A minibinder against cyclin-dependent kinase 20

The starting design was a 64-residue minibinder, an acidic N-terminal loop followed by three helices, which lay against a largely hydrophobic patch of helices and loops on cyclin-dependent kinase 20 from birds (Neognathae). All structures and binding outcomes described here were computed, and none was measured.

Target sequence: MDQYIVLGRIGEGAHGVVFKAKDRETGEMVALKKVPLRRPEEGVPPQTLREIKALREIEDHPHVVRLRAAFAQGPAVVLAFDFLVGDLGGLLRAAPAPLPPPRVRALLAMTLRGLGHCHRQRILHRDLKPANLLLDGTGRLKLADFGLARVLATPRGRPYSHQVATRWYRAPELLYGARHYDEGVDLW

Starting binder sequence: MEEEEEEEEIEELEIDIELLDKLLELSKDPEKLKEFLKRLGISPGFQRIIIKVVRIIRRYMEKR

Backbone model:
Amino acid sequence: MDQYIVLGRIGEGAHGVVFKAKDRETGEMVALKKVPLRRPEEGVPPQTLREIKALREIEDHPHVVRLRAAFAQGPAVVLAFDFLVGDLGGLLRAAPAPLPPPRVRALLAMTLRGLGHCHRQRILHRDLKPANLLLDGTGRLKLADFGLARVLATPRGRPYSHQVATRWYRAPELLYGARHYDEGVDLW
Amino acid sequence: MEEEEEEEEIEELEIDIELLDKLLELSKDPEKLKEFLKRLGISPGFQRIIIKVVRIIRRYMEKR
């Protein structure tokens, strides 16, 4: 059943508990974020769904955390990520002196590249803070915690009908409605 | 049309040392930083996010 060997608990917050684990098949280190389902009848919390959708849309970038898997485990949903050793908050607290300008520029560049990648895929992260800017063992930065991310729709001022019609193309009444919007006919 | 041109410019922006130093310099005045990002064609949502990131990263240049 479990593909992972839990090695220990590394964090806890309002949204769940984070465990350090090892992938049984690859030996790679992972972080398991376990989000309990507090109301079984309501299913996965909206914030968790938003995070999953956002991360699947922007997967495969050096400066965005990779969601490896999402699965149910009893009364919880588990999100598996690559394990990252630190964050900018920890770096700020541990630094005895200001960072040299080249390192500050590198951190900013990596953050902007991650944000630019999200923007090209029309995703806004919206909860950026030092704790959500993770660092790997080589000092590379990755954006994390997309629970408050927003998927941008078509630019404002453009008719949404084409994209809405395309998105809703699968249902006849929606395709019908797109052509009859101004008529106000509810045939379905 | 203007939005389409600005979006293309944003997607083609090179992140180089001159841009990074400009952003860090402008972080001292959030209003000027916002105007600079606006002239680059960056959407309002991303303007706010970039301003926040630049201010977070700038803290590593300071004593604290």

The binder's third helix supplied most of the interface. At one end, F46 and I49 rested on target L115 and L124, with F46 also reaching H119. Along the middle, I50, V53 and I57 covered a strip formed by target V104, L107, L108, T111, L112 and L128, while K52 hydrogen-bonded to the L128 backbone and I56 lay against target K129 and P130. At the far end, Y60 sat among target L88, L91, L92 and L99, and M61 met target V104.

On the flank, binder I15 and the first-helix residues I17, L20 and L24 covered more of the target helix between V104 and R113. Salt bridges joined binder D21 to target R105 and binder E4 to target R158. Each trial was made on the best design so far, called the incumbent, and compared with it.

Trial 1 introduced F46M, and the modelled interface improved. The phenylalanine in the third helix had touched target L115, H119 and L124. Methionine kept H119 and L124 but gave up L115, and the binder shifted on the target. A flexible hydrophobic chain may have fitted this junction of helix and loop more easily than a rigid ring. The mutation was carried forward.

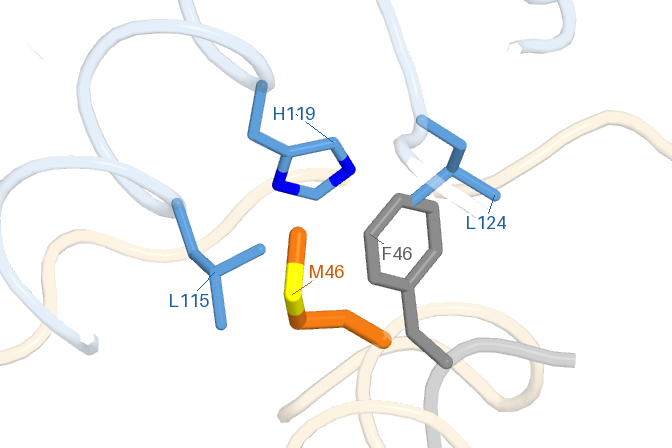
F46M beside target L115, H119 and L124, with the old side chain in gray, the new one in orange and target residues in blue. Each close-up shows one of several predicted models, with close polar atoms joined by dashes; only those that persist from model to model count as bonds in the text.

In trial 2, E62M left predicted affinity about the same. The glutamate, just past the third helix, had only grazed target P98, and methionine found no lasting partner, although binder K63 came to rest on target A97. A hydrophobic side chain presumably offered little with nothing to bury it against. The incumbent was retained.

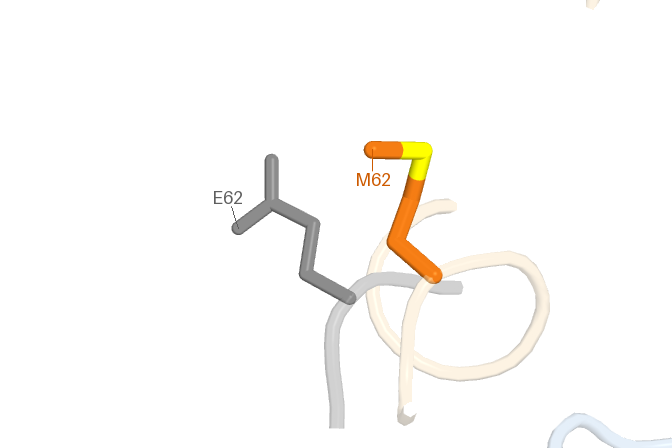
E62M, with no target residue near enough to be drawn.

Trial 3 combined E8Q, V53Q and Y60N, and computed binding went down sharply. The variant could not be placed reliably on the target, so only the old contacts offered clues. Binder E8 had been peripheral, whereas V53 had pressed against target T111 and L128, and Y60 had occupied the leucine cluster. Putting polar amides at both hydrophobic sites was a likely cause, since burying an amide is costly unless it finds hydrogen-bond partners. No single mutation could be blamed, and all were discarded.

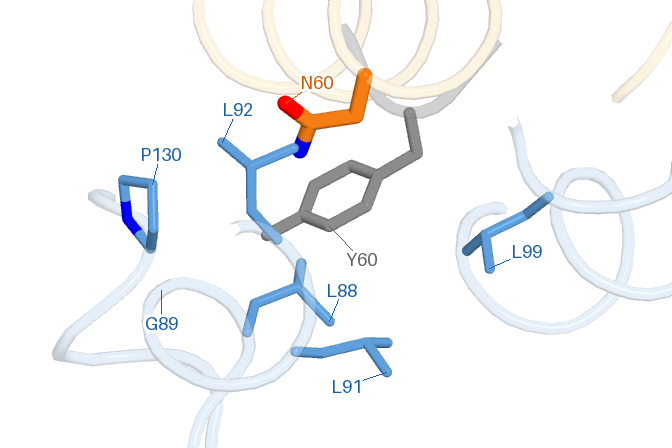
Y60N among target L88, L91, L92 and L99.

With V53I, I56K and I57V in trial 4, the predicted effect was roughly neutral. I53 kept target L128 but lost T111, K56 abandoned target K129 and P130, and the shorter V57 retained only target L108. As the binder moved, its L23 and L24 lost some packing and K52 lost its hydrogen bond. In exchange, binder S43 hydrogen-bonded to target H119, M46 reached target L115, and Y60 met target P98. Gains and losses may have cancelled, and the incumbent stood.

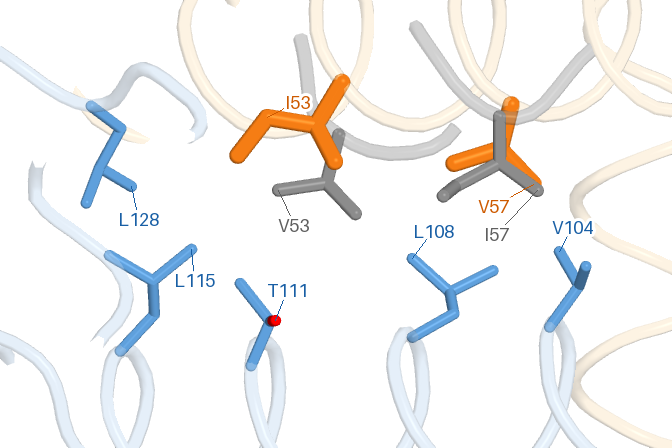
I57V and V53I with target V104, L108, T111, L115 and L128.

Trial 5 brought together E8N, S43V and V54A, and the modelled interface deteriorated severely, leaving no dependable bound arrangement. The original residues had made only glancing contacts: E8 with target H119, R122 and L152, S43 with H119, and V54 with L108. These did not explain so large a loss. One possibility was a disturbance of the binder's own fold, because serine often caps a helix and a valine can support packing between helices. None of the mutations was kept.

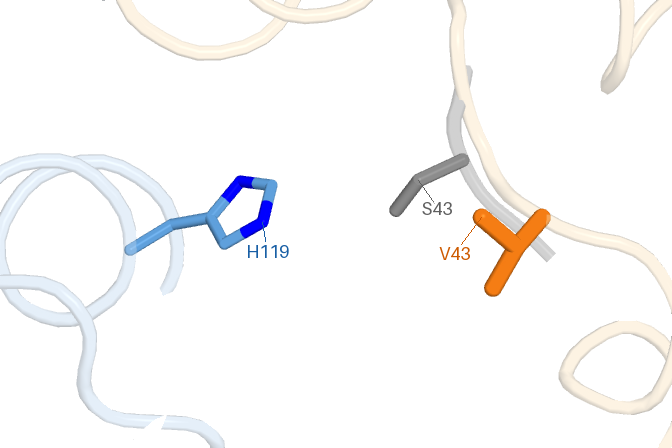
S43V next to target H119.

I10F, in trial 6, made no appreciable difference to computed binding. In the binder's N-terminal loop, isoleucine had contacted target H119, V164 and W168, while phenylalanine lay against target L115 and G116. The loop seemed to have traded one patch for another of similar worth, and the incumbent kept I10.

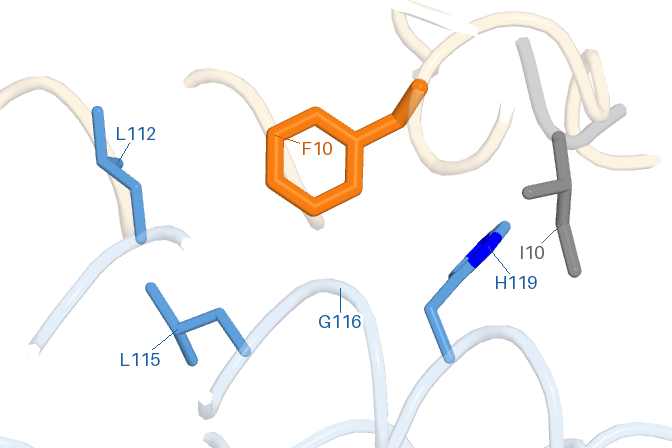
I10F with target L112, L115, G116 and H119.

Trial 7 tested E3F, and predicted affinity was essentially unchanged. Glutamate had brushed target R150, and the new ring settled on target A153. The backbone of binder I10 also gained a hydrogen bond to target H119, and E11 met target A165. Such contacts may have counted for little because ordering a flexible loop has a cost of its own. The mutation was set aside.

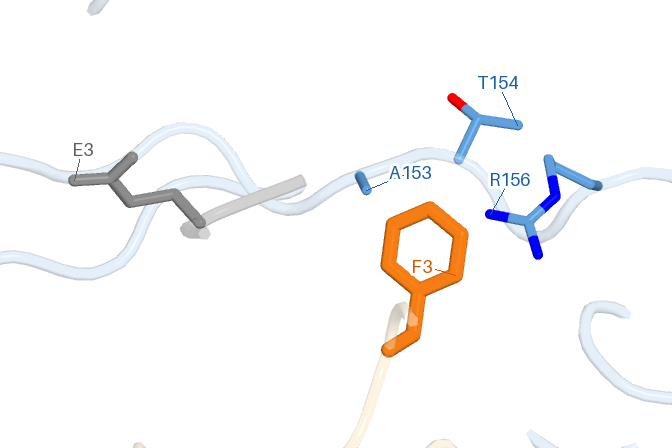
E3F near target A153, T154 and R156.

Trial 8 combined I10F, E12D and M61L, and predicted affinity was higher. F10 only skimmed target G116 and H119, in place of the firmer contacts of isoleucine. D12 lay against target A165, where E12 had lightly touched R120. At the end of the third helix, L61 kept methionine's contact with target V104 and added P101, a nonpolar pair well suited to a branched aliphatic side chain. Elsewhere, binder L40 gained target W168 and M46 lost target L124.

Because I10F alone had been neutral, the gain probably involved E12D, M61L or the combination, but their shares could not be separated. All three mutations entered the incumbent.

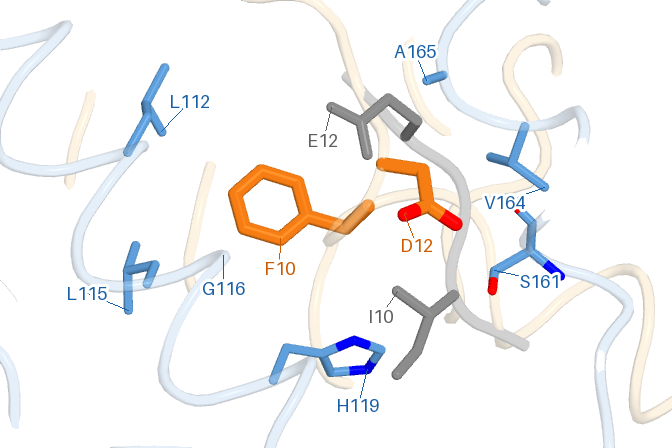
I10F and E12D with target residues including G116, H119, V164 and A165.

After E9F in trial 9, the modelled interface was neither better nor worse. Glutamate had had no steady partner, and phenylalanine scarcely reached target H119. Binder E7 formed a salt bridge with target R122, the E8 backbone hydrogen-bonded to H119, and K63 met target P98. Again, new contacts near the chain ends brought no net benefit, and the incumbent remained.

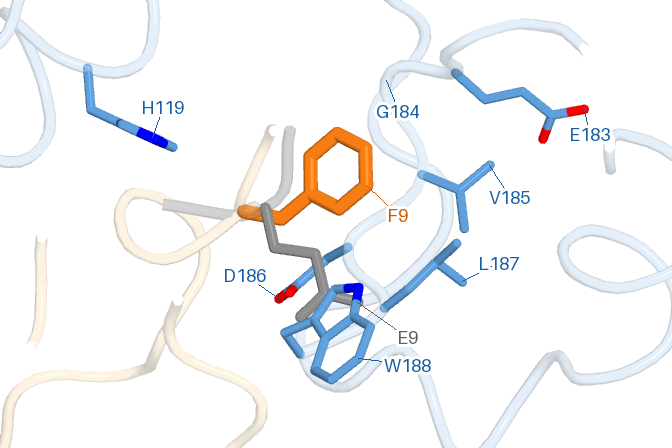
E9F with target H119 and the stretch from E183 to W188.

The R39H mutation of trial 10 had a neutral predicted effect. In the second helix, histidine sat more firmly on target L174 than arginine had. Binder E7, M46 and K63 also picked up target R158, L124 and P98, respectively. The contacts did not reveal why these additions made no difference. R39 was retained.

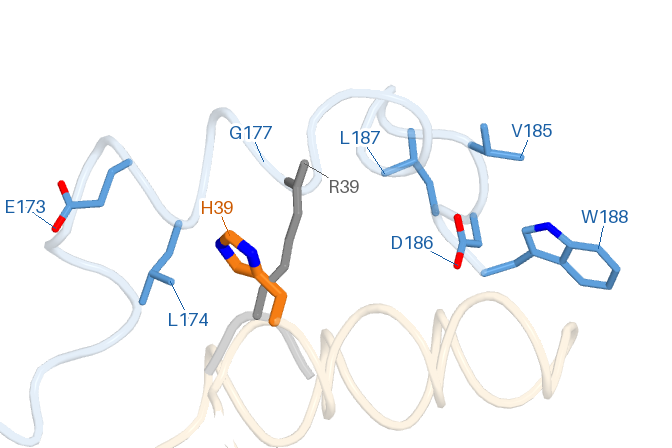
R39H near target E173, L174 and G177.

Trial 11 introduced E8K, L20M and L40F, and computed binding went down. K8 lost the glutamate's faint contact with target V164. In the first helix, M20 kept target R105, L108 and A109 and extended to L112, but binder I15 lost its own hold on L112. In the second helix, F40 failed to maintain leucine's packing against target W168. Competition around L112, the loss of W168 or the charge reversal could each have contributed, and the set was dropped.

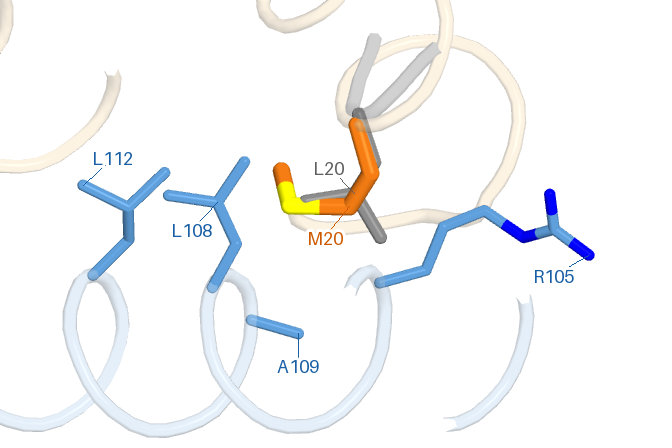
L20M against target R105, L108, A109 and L112.

In trial 12, E5P left computed binding about level. Neither glutamate nor proline held a stable contact with the target, although binder F36 gained target W168 as the pose adjusted. Stiffening this unengaged part of the loop apparently mattered little, and the incumbent was unchanged.

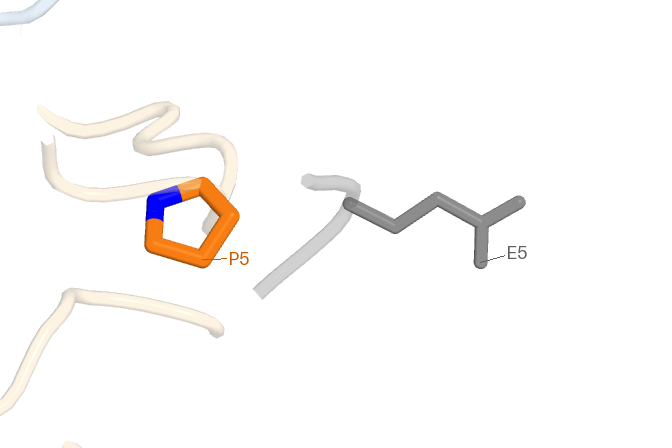
E5P, with no target residue close enough to appear.

For F10T, E11Y and L23F in trial 13, the predicted effect was negative. Binder E11 had lain against target G116, H119 and R120 and hydrogen-bonded to H119, whereas tyrosine merely grazed that histidine. T10 contacted R120 in place of the light touches made by F10. In the first helix, F23 met target L112 instead of L108, and binder L40 lost target W168. Removing a carboxylate from beside histidine and arginine was a plausible cost, as was crowding by the larger ring at position 23, but neither was tested alone. The mutations were not kept.

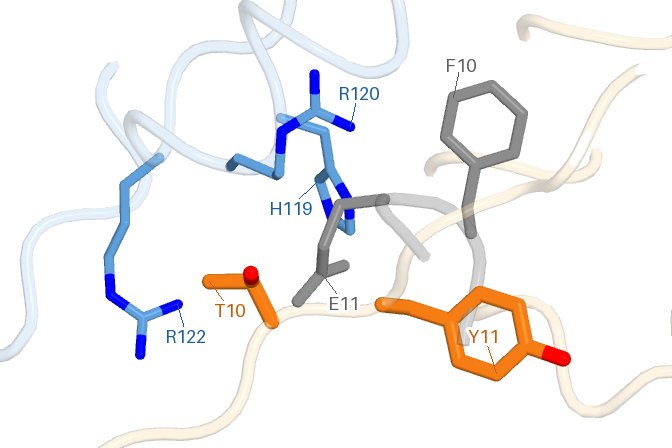
E11Y and F10T beside target H119, R120 and R122.

Trial 14 tested R39M, and predicted affinity stayed about where it was. Arginine had only brushed target L174 from the second helix, and methionine made no persistent contact, while binder M46 picked up target L124. Since arginine, histidine and methionine all fared alike here, position 39 probably contributed little to the interface. The incumbent kept its arginine.

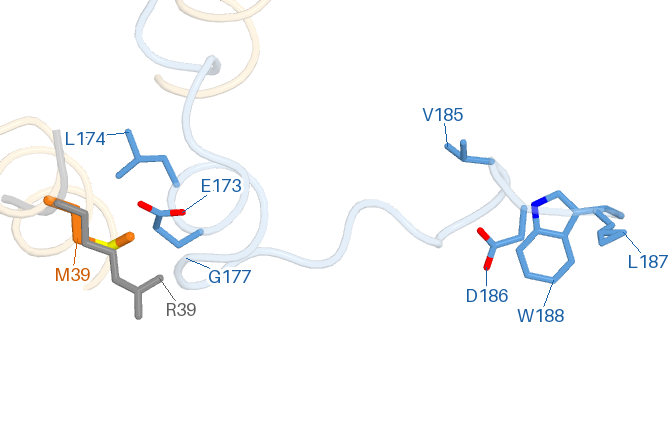
R39M with target residues including E173, L174 and G177.

Trial 15 made the mutation Y60L, and computed binding went up. Tyrosine had nestled among target L88, L91, L92 and L99 and hydrogen-bonded to the backbones of L88 and L92. Leucine gave up those bonds but preserved the packing, along with the main-chain hydrogen bond to L99. The binder shifted, and M46 regained target L124. The tyrosine's polar contacts were thus dispensable in the model, and a smaller, wholly nonpolar side chain probably matched the leucine-lined pocket better. The mutation was adopted.

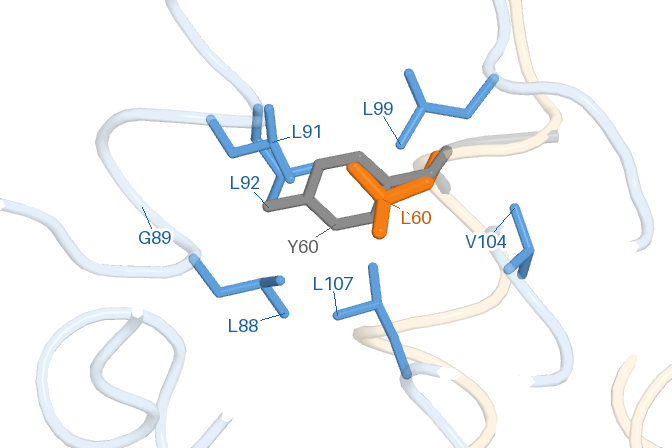
Y60L among target L88, L91, L92, L99, V104 and L107.

The design from trial 15 was the best overall. It carried I10F, E12D, F46M, Y60L and M61L, its interface was modelled with confidence, and its predicted affinity was far higher than that of the starting design.

Final binder sequence: MEEEEEEEEFEDLEIDIELLDKLLELSKDPEKLKEFLKRLGISPGMQRIIIKVVRIIRRLLEKR

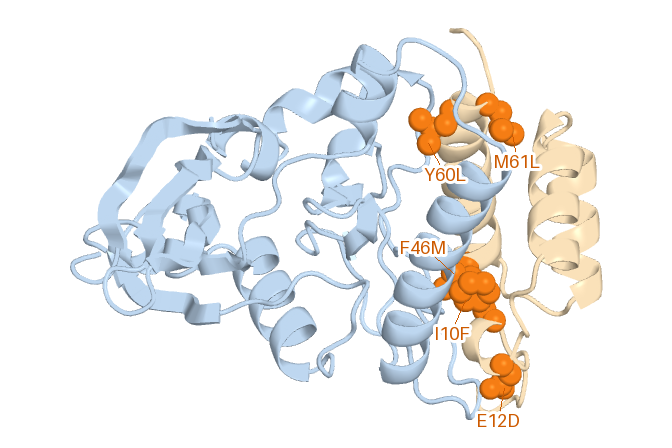
The final complex, with the target in pale blue, the binder in pale orange and side chains that differ from the start as orange spheres.

The predictions favored a binder that laid an aliphatic helical face along the target's leucine-rich surface. The clearest preferences, each shown by a single mutation, were methionine over phenylalanine at binder position 46, against target H119 and L124, and leucine over tyrosine at position 60, in the leucine pocket. Binder I49, I50, V53, I56 and I57 lined the face between them, with I15, L20, L23 and L24 alongside. L61 added contact with target P101, though its benefit was seen only in combination. Polar contacts bordered this core: binder E11 to target H119, D21 to R105, and K52 to the L128 backbone.

Single hydrophobic substitutions in the terminal loops brought no predicted gain. The changes to avoid, each implicated only as part of a group, were polar amides at binder positions 53 and 60, replacement of S43 and trimming of V54, methionine at position 20, and aromatic rings in place of E11, L23 or L40.